Mutating a minibinder against a predicted serine acetyltransferase

The target is a predicted serine acetyltransferase from Enterobacteriaceae, or possibly one domain of it: MQRQRGFLLWWRLANEMYISGNKKQRKCAIKIKNALMAKYGCDIGLGARIGKGFVLPRHSGIVIHGNVKIGENVIIRQNATIGEKESDSRENYIVIGDNVDVGAHTFIIGLNVKIGSNIKIGAMSFIMEDVPDNCTYVTRKESRVIMRQL

The starting design is an 88-residue minibinder with four helices: MSKKDKKKKKDDDLTLEEFMEEMEELKKEQEKQLDPKDLLKDEKVKKEFDEILNEEFDGEISLKEAMKKIDKIFEKLEKEFEEKLKKK

Backbone model:
């Protein structure tokens, strides 16, 4: 595959084959998804619902599970992880609204977490709770140095 | 607020208008992209894809060969899409 835009176009094809295709197409879709993951280091689960305007500026290290619904005009930056499949997929959907910028190295996990619209999520955020519309989400960390006893 | 606090808050504290402007630039770039959902509405295109995928499933061609064939179809469709945009 030749270009960075080639990942997303290919993934959307595989996803359509998976959602709307016959048995042969679904099996091929899984092969394509695995090939994309191997080539690009980007693992977006088949079955995910992702609206128009989806942008991956750097696709490396992205994991998006299939039980995710993402709205329109969402950007996902490198090394972001969104969603984790549970044994009953009907009970664990992560929803992301429209016009959301997900900062690099962000984790969005949890049961039925809802991320609103018009949100900037800071890099290295750890989200396990709902996020309201029209905000900036950041995760602050406090470092400690504990010297080892010699 | 100190100068340090104002600088930090400015970067994290975009107004809705400023944020929407950033997102609008991303949307313009995205309008240049094909969407396979729209492409597969064309029955001729869908038939071409289905034939290649069946060949791969039946073992007549490898996955790599199937993807190369599909990529050529995408290339042709991208050129047609770009020509339509020039008419707008």
């Amino acid at each position: 595959m030749q270009r960075q835009r080639g990942f997303l176009l290919w993934w959307r094809l595989a996803n359509e084959m998976y959602i709307s295709g016959n048995k042969k197409q679904r099996k091929c879709a899984i092969k394509i998804k695995n090939a994309l993951m191997a080539k690009y280091g980007c693992d977006i689960g088949l079955g995910a619902r992702i609206g128009k305007g989806f942008v991956l500026p750097r696709h490396s290290g992205i994991v998006i599970h299939g039980n995710v619904k993402i709205g329109e005009n969402v950007i996902i930056r490198q090394n972001a992880t969104i969603g984790e499949k549970e044994s009953d997929s009907r009970e664990n959907y992560i929803v992301i609204g429209d016009n959301v910028d997900v900062g690099a190295h962000t984790f969005i996990i949890g049961l039925n977490v809802k991320i609103g619209s018009n949100i900037k999520i800071g890099a290295m955020s750890f989200i396990m709770e709902d996020v309201p519309d029209n905000c900036t989400y950041v995760t602050r960390k406090e470092s400690r140095v504990i010297m080892r006893q010699l | 607020m100190s100068k340090k606090d104002k600088k930090k808050k400015k970067d994290d504290d975009l107004t809705l208008e400023e944020f929407m402007e950033e997102m609008e630039e991303l949307k313009k770039e995205q309008e240049k992209q094909l969407d396979p959902k729209d492409l597969l509405k064309d029955e001729k295109v869908k038939k071409e894809f289905d034939e290649i995928l069946n060949e791969e499933f039946d073992g007549e061609i490898s996955l790599k060969e199937a993807m190369k064939k599909i990529d050529k179809i995408f290339e042709k469709l991208e050129k047609e899409f770009e020509e339509k945009l020039k008419k707008k």

The site on the target has two parts. A helical face offers the hydrophobic Leu9, Trp10, Leu13 and Met17, along with the charged Arg5, Arg12, Glu16, Lys24 and Lys31. A surface of strands and loops includes Gly53, Val55, Ile75, Asn99, Asp101 and Asn118 to Lys120. The binder's first helix lies along the strands and loops, and its other three meet the helical face.

Every structure and binding outcome here comes from computation, not from experiment. Each candidate is made from the baseline, the best design so far, and compared with it. Below, residues belong to the binder unless marked as the target's.

1. Phe19 rests against target Asn99, Asp101 and Asn118 to Lys120, Met23 against target Asn99, and Phe49 against target Leu13. What happens to binding when the binder carries Phe19Trp, Met23Gln and Phe49Leu? Prediction: Binding probably stays level, and the starting design remains the baseline. Trp19 finds no lasting contact, while Gln23 and Leu49 only graze the target. Elsewhere, Glu22 gains a salt bridge to target Arg77 and Glu29 a hydrogen bond to target Gln4, which may offset the lost packing.

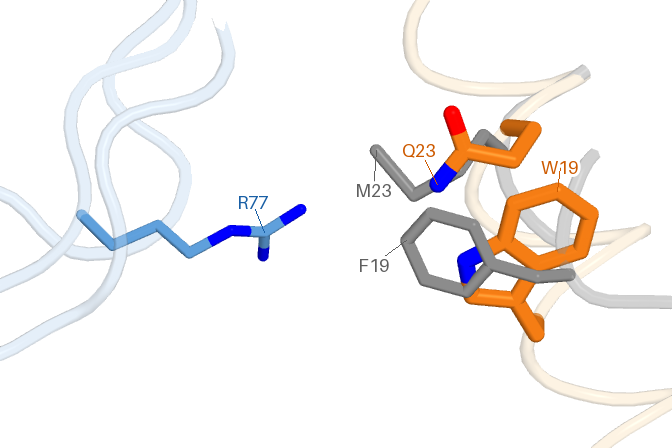
Phe19Trp and Met23Gln with target Arg77; in all close-ups, old side chains are gray, new ones orange and target residues blue. These views use one predicted model apiece and draw its polar contacts as dashes; the text counts only contacts that most of the models share.

2. Phe19 covers the patch around target Ile119, Phe49 meets target Leu13, and Met67 meets target Trp10. Is the Phe19Asp, Phe49Trp and Met67Ile candidate an improvement over the baseline? Prediction: No, it is likely a step backward. No reliable bound arrangement emerges. Replacing an aromatic ring with a negative charge near target Asp101 is a plausible cause, though the other mutations may contribute.

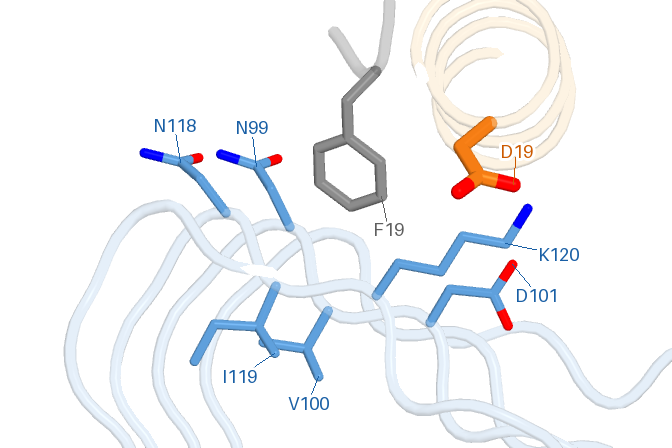
Phe19Asp with target Asn99, Asp101 and Asn118 to Lys120.

3. Asp11 only brushes target Lys120, as Gln33 does target Leu8 and Phe54, and Leu40 does target Leu13 and Glu16. What do Asp11Asn, Gln33Glu and Leu40Pro do to binding? Prediction: They are expected to enhance it greatly, and all three enter the baseline. Glu33 forms a salt bridge with target Arg5, Pro40 fits against target Arg12, Leu13 and Glu16, and Asn11 has no stable partner. Asp35 also gains a hydrogen bond to the backbone of target Gly53. Charge pairing and a compact, rigid proline may together seat this stretch more closely.

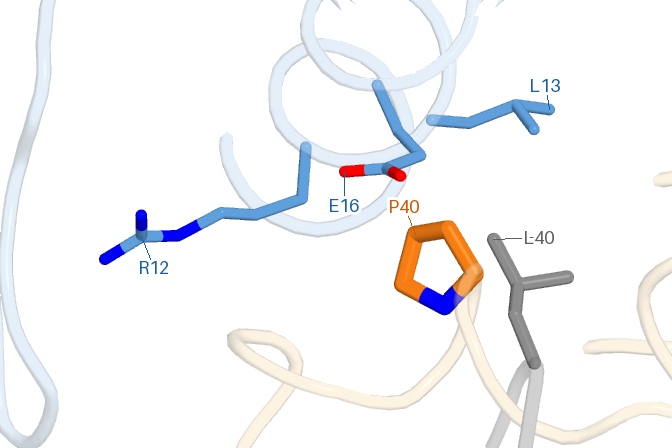
Leu40Pro with target Arg12, Leu13 and Glu16.

4. Phe19 lies on the target's Ile119 patch, Lys37 on target Arg12, Gly51 and Lys52, and Leu63 on target Lys31. After Phe19Gln, Lys37Gln and Leu63Ile, how well does the binder bind? Prediction: Probably far less well than before. The binder cannot be placed with confidence. Removing the positive charge beside target Arg12 might seem helpful, but losing the ring at position 19 may outweigh any relief.

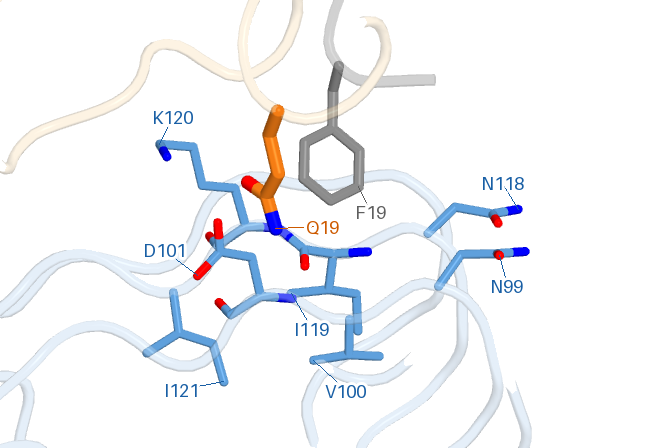
Phe19Gln with target Asn99 to Asp101 and Asn118 to Ile121.

5. Gln30, Phe49 and Phe57 touch target Val55, Leu13 and Lys24, respectively. Would you expect Gln30Met, Phe49Tyr and Phe57Ala to destabilise the complex? Prediction: Yes, it is likely much less stable. With no dependable structure, the reasons are tentative: alanine offers little surface to the hydrocarbon stem of target Lys24, and tyrosine brings a polar hydroxyl toward a hydrophobic patch.

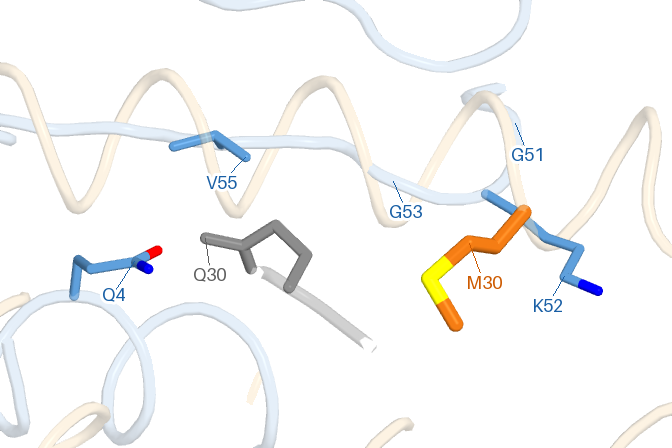
Gln30Met with target Gln4, Gly51 to Gly53 and Val55.

6. Lys3 has no regular partner, Met20 contacts target Asn99 and Asn118, and Ile70 contacts target Trp10 and Leu13. What happens to binding with Lys3Leu, Met20Lys and Ile70Val? Prediction: Binding probably deteriorates sharply. The binder's position becomes uncertain. Lysine may be costly where methionine is partly shielded from water, but its effect cannot be separated from the other two.

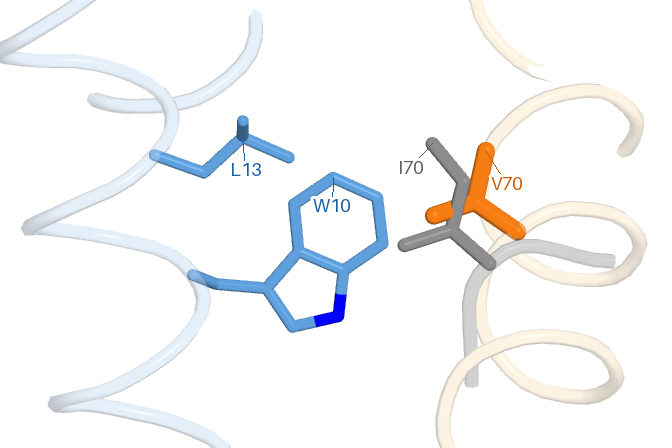
Ile70Val with target Trp10 and Leu13.

7. Leu16 meets target Asn134, Met20 meets target Asn99 and Asn118, and Asn54 just reaches target Lys24. Do Leu16Tyr, Met20Ser and Asn54Glu improve on the baseline? Prediction: No, they are likely a long step backward, with no convincing complex. Serine may be too short to replace methionine's packing, and tyrosine may fit poorly. Any attraction between Glu54 and target Lys24 seems insufficient to compensate.

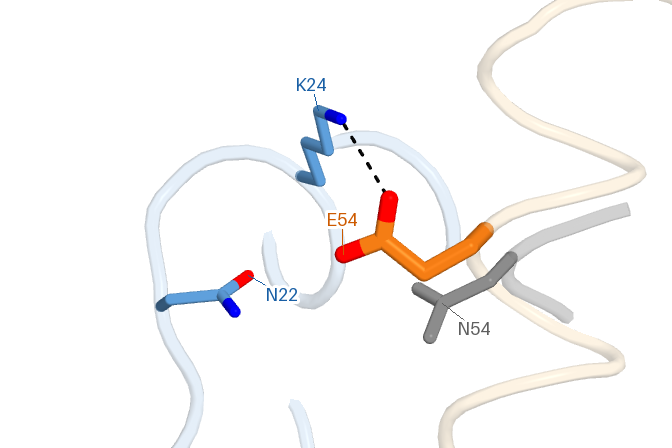
Asn54Glu with target Asn22 and Lys24.

8. Asn11 makes no lasting contact, Lys27 skims target Asn73, and Phe49 leans on target Leu13. What do Asn11Asp, Lys27Asn and Phe49Leu do to binding? Prediction: They are expected to impair it severely, leaving the bound arrangement unresolved. The contacts do not explain so large a loss: Asp11 restores the starting residue, and Leu49 also appears in the level candidate 1.

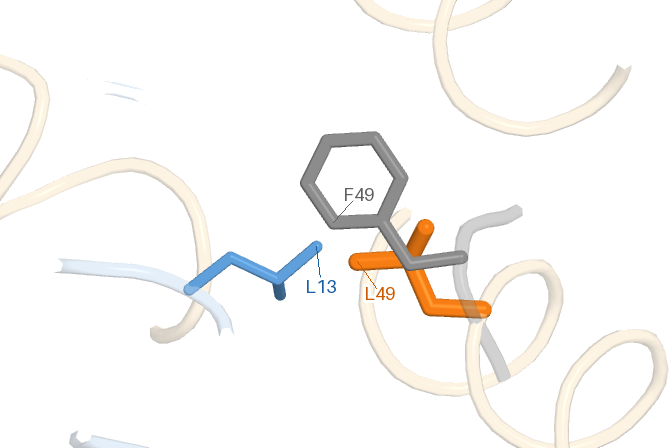
Phe49Leu with target Leu13.

9. Lys27 and Leu39 lightly touch target Asn73 and Leu9, respectively, while Glu56 forms a salt bridge with target Lys31. After Lys27Val, Leu39Val and Glu56Ala, how well does the binder bind? Prediction: Probably much less well. No trustworthy placement is found. Alanine cannot keep the salt bridge, and the two valines, which branch close to the backbone, may weaken their helices.

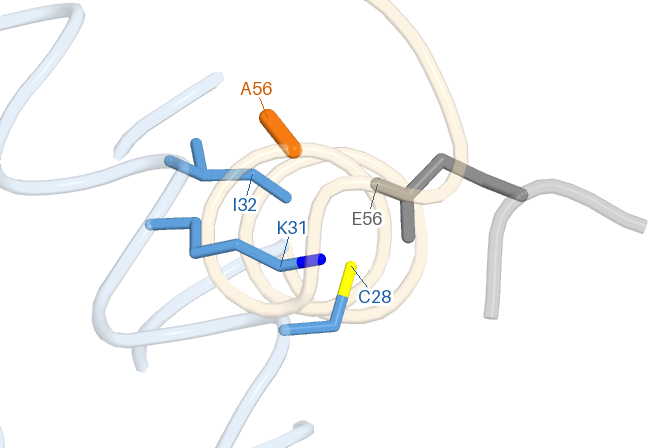
Glu56Ala with target Cys28, Lys31 and Ile32.

10. Leu14, in a loop, lies against target Lys120, Lys41 touches target Glu16, and Glu56 pairs with target Lys31. Would you expect Leu14Asp, Lys41Arg and Glu56Asp to destabilise the complex? Prediction: Yes, probably to a large degree, and its geometry becomes unclear. Two mutations preserve charge but alter reach, so Asp56 may fall short of its partner. Asp14 also gives up a hydrophobic side chain.

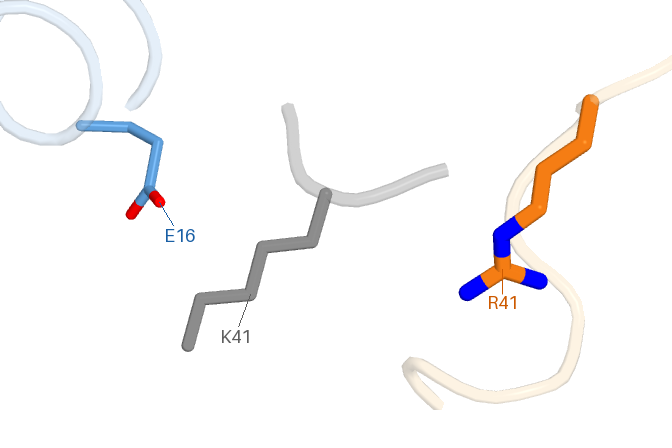
Lys41Arg with target Glu16.

11. Lys37 contacts target Arg12, Gly51 and Lys52, while Phe57 and Leu63 lie along target Lys24 and Lys31. What happens to binding when the binder carries Lys37Ser, Phe57Asp and Leu63Tyr? Prediction: Binding probably deteriorates greatly. The new contacts cannot be read reliably. Serine and aspartate both remove packing surface, and tyrosine may be too bulky for leucine's place.

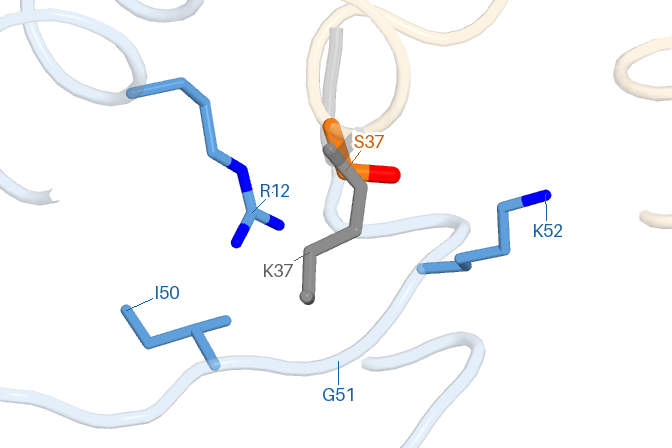
Lys37Ser with target Arg12 and Ile50 to Lys52.

12. Asn11 lacks a stable partner, Met23 touches target Ile75 and Asn99, and Phe74 touches target Leu9. Is the Asn11Glu, Met23Phe and Phe74Val candidate an improvement? Prediction: No, it is likely far worse, with no well-defined way of docking. A rigid ring may not fit where flexible methionine does, and valine may be too small to reach target Leu9.

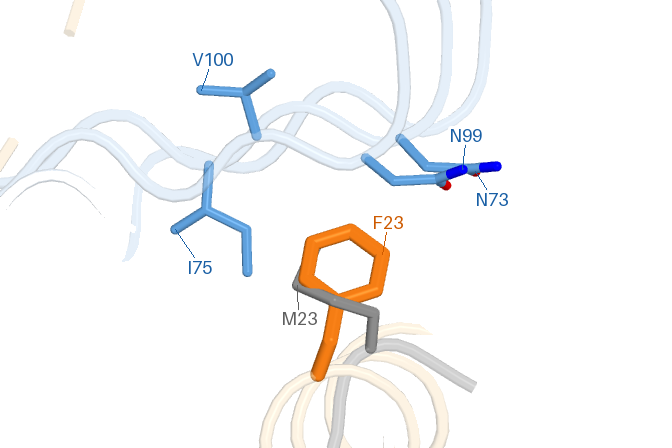
Met23Phe with target Asn73, Ile75, Asn99 and Val100.

13. Phe57 rests on target Lys24, which Asp58 only grazes, and Glu78 forms a salt bridge with target Arg5. What do Phe57Asn, Asp58Phe and Glu78Lys do to binding? Prediction: They are expected to impair it heavily. No credible complex results. Lys78 would turn an attraction to target Arg5 into repulsion, and moving the aromatic ring along by one residue probably points it elsewhere.

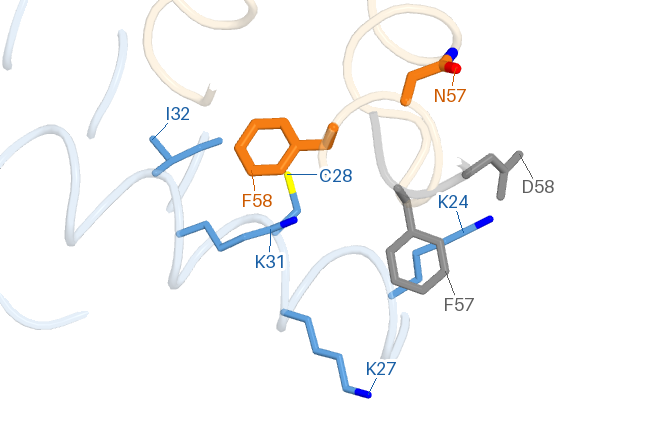
Asp58Phe and Phe57Asn with target Lys24, Lys27, Cys28, Lys31 and Ile32.

14. Phe19 spans the target's Ile119 patch, Leu63 meets target Lys31, and Phe74 meets target Leu9. After Phe19Asn, Leu63Lys and Phe74Tyr, how well does the binder bind? Prediction: Probably far less well, and where it sits is uncertain. All three mutations make packing residues more polar. Asparagine likely covers less of the patch, and Lys63 may repel target Lys31.

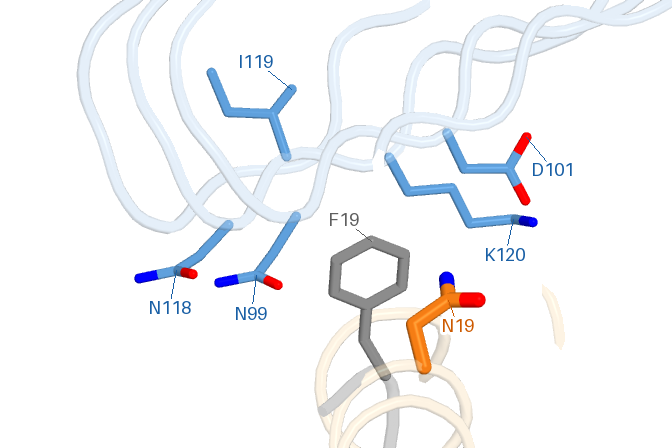
Phe19Asn with target Asn99, Asp101 and Asn118 to Lys120.

15. Glu25 has no persistent target contact, Phe49 touches target Leu13, and Ile70 touches target Trp10 and Leu13. Would you expect Glu25Lys, Phe49Ile and Ile70Val to destabilise the complex? Prediction: No, it is likely much more stable, and all three join the baseline. Ile49 keeps target Leu13, Val70 keeps target Trp10, and Lys25 stays unpartnered. Asp38 gains a salt bridge to target Lys52 and Asn54 settles against target Lys24, though helix 2 loses some packing. The smaller hydrophobic side chains may let the helices adjust, but no mutation can be credited alone, and Ile70Val also appears in the much poorer candidate 6.

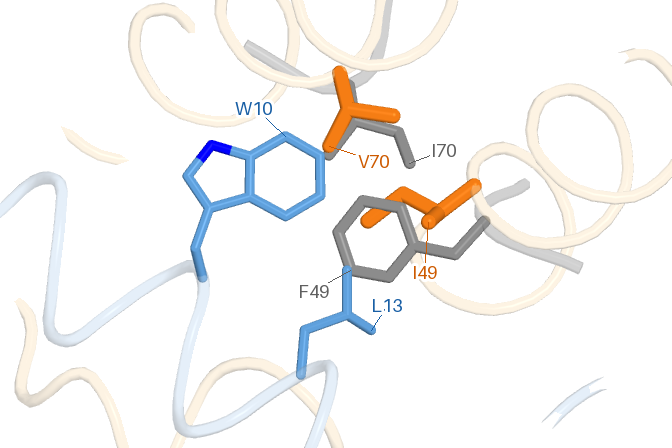
Ile70Val and Phe49Ile with target Trp10 and Leu13.

16. Asn11 now touches target Lys120, Pro36 sits on target Leu8 and Leu9, and Phe74 on target Leu9 and Trp10. What happens to binding with Asn11Phe, Pro36Ile and Phe74Trp? Prediction: Binding probably deteriorates steeply. Phe11 loses contact, Ile36 meets target Leu9 and Arg12, and Trp74 adds target Leu13. Asp35 loses its hydrogen bond to target Gly53, and Pro40 leaves target Glu16. Replacing proline near the start of helix 2 may disturb these neighbours.

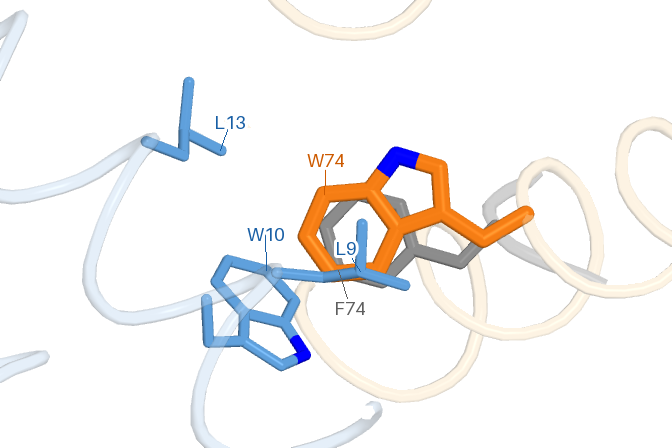
Phe74Trp with target Leu9, Trp10 and Leu13.

17. Lys37 lies against target Gly51, Lys52 and the like-charged Arg12, Asp38 pairs with target Lys52, and Leu63 touches target Lys31. Do Lys37Asp, Asp38Gln and Leu63Glu improve on the baseline? Prediction: No, they are likely a large step backward. Glu63 gains a salt bridge to target Lys31, but Asp37 and Gln38 disengage. The binder shifts, and Leu16, Met20 and Glu33 lose packing while other contacts appear. The gains apparently cannot replace the hold around target Lys52.

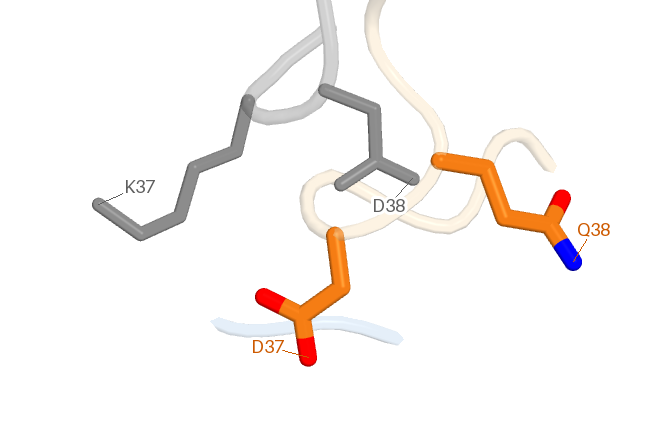
Lys37Asp and Asp38Gln, shown on the binder alone.

18. Pro40 contacts target Glu16, Asp50 brushes target Gln25, and Phe74 contacts target Leu9 and Trp10. What do Pro40Asn, Asp50Ser and Phe74Leu do to binding? Prediction: They are expected to weaken it greatly, and no reliable fit emerges. Losing proline's rigidity may reshape helix 2, while leucine may cover the hydrophobic face less fully than a ring.

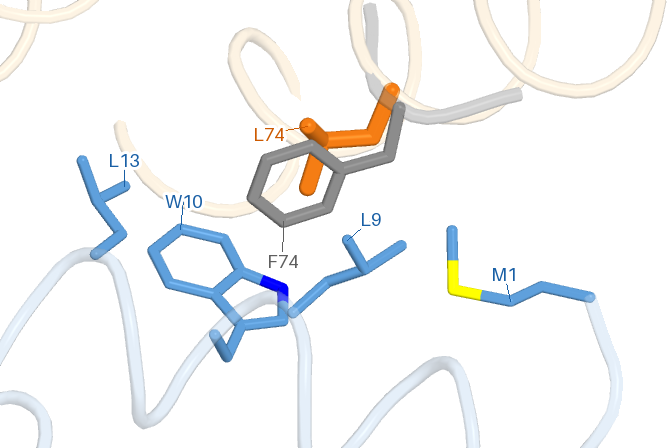
Phe74Leu with target Met1, Leu9, Trp10 and Leu13.

19. Met20 touches target Asn99 and Asn118, Phe57 touches target Lys24, and Phe74 touches target Leu9 and Trp10. Would you expect Met20Glu, Phe57Gln and Phe74Tyr to destabilise the complex? Prediction: Yes, it is likely strongly destabilised. Tyr74 keeps the same partners and Gln57 meets target Lys24 and Cys28, but Glu20 disengages, and Asn54 loses its hydrogen bond and packing with target Lys24. These losses suggest trouble around positions 20 and 57, without ruling out Tyr74.

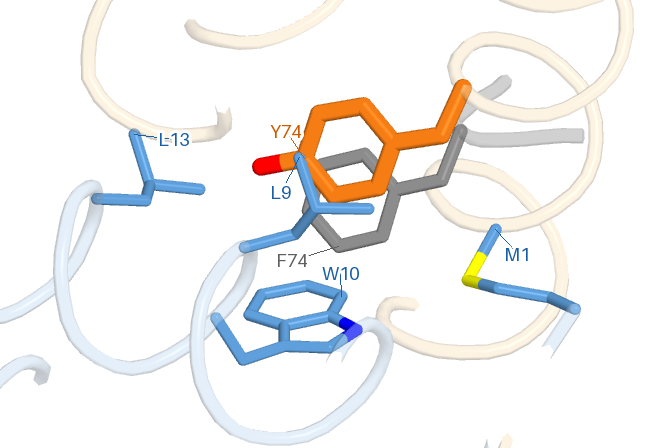
Phe74Tyr with target Met1, Leu9, Trp10 and Leu13.

The best design is candidate 15, which has a confidently modelled interface and is predicted to bind far better than the start. It carries Asp11Asn, Glu25Lys, Gln33Glu, Leu40Pro, Phe49Ile and Ile70Val: MSKKDKKKKKNDDLTLEEFMEEMEKLKKEQEKELDPKDLPKDEKVKKEIDEILNEEFDGEISLKEAMKKVDKIFEKLEKEFEEKLKKK

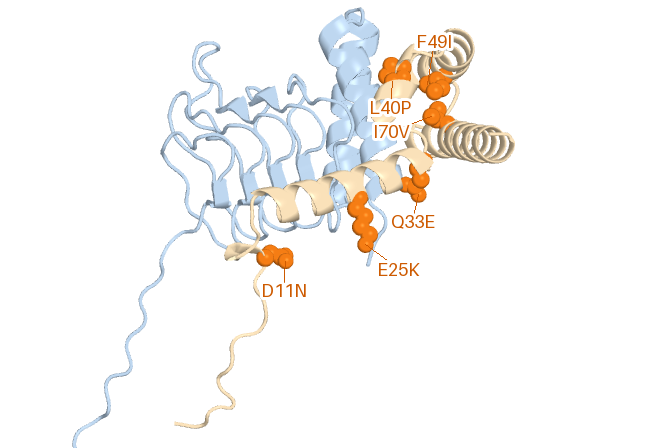
The final complex, with the target pale blue, the binder pale orange and side chains that differ from the start as orange spheres.

Because the mutations come in groups, preferences at single positions are inferences. On the target's strands and loops, the predictions favor hydrophobic side chains from helix 1: Phe19 across target Asp101 and Asn118 to Lys120, and flexible Met20 and Met23 around target Asn99. On the helical face, they favor fit over bulk, with Ile49 on target Leu13, Leu53 on target Met17 and Cys28, and Met67, Val70 and Phe74 around target Trp10. Compact prolines appear to suit positions 36 and 40.

Around this packing, the predictions favor acidic side chains facing the target's positive charges: Glu33 and Glu78 for target Arg5, Asp38 for target Lys52, Glu56 for target Lys31, and Asp58 for target Lys24. Asp35, Asn54 and Asp71 add hydrogen bonds. Charge matching alone seems insufficient, since the best design keeps Lys37, Phe57 and Leu63 lying against basic target residues.

The predictions argue against small or polar replacements for Phe19, Met20 and Phe57, against shortening, neutralising or reversing the paired acids, and against disturbing the stretch from Glu33 to Pro40. They also favor keeping Leu63 and Phe74, as every candidate that replaces either is predicted to bind far less well.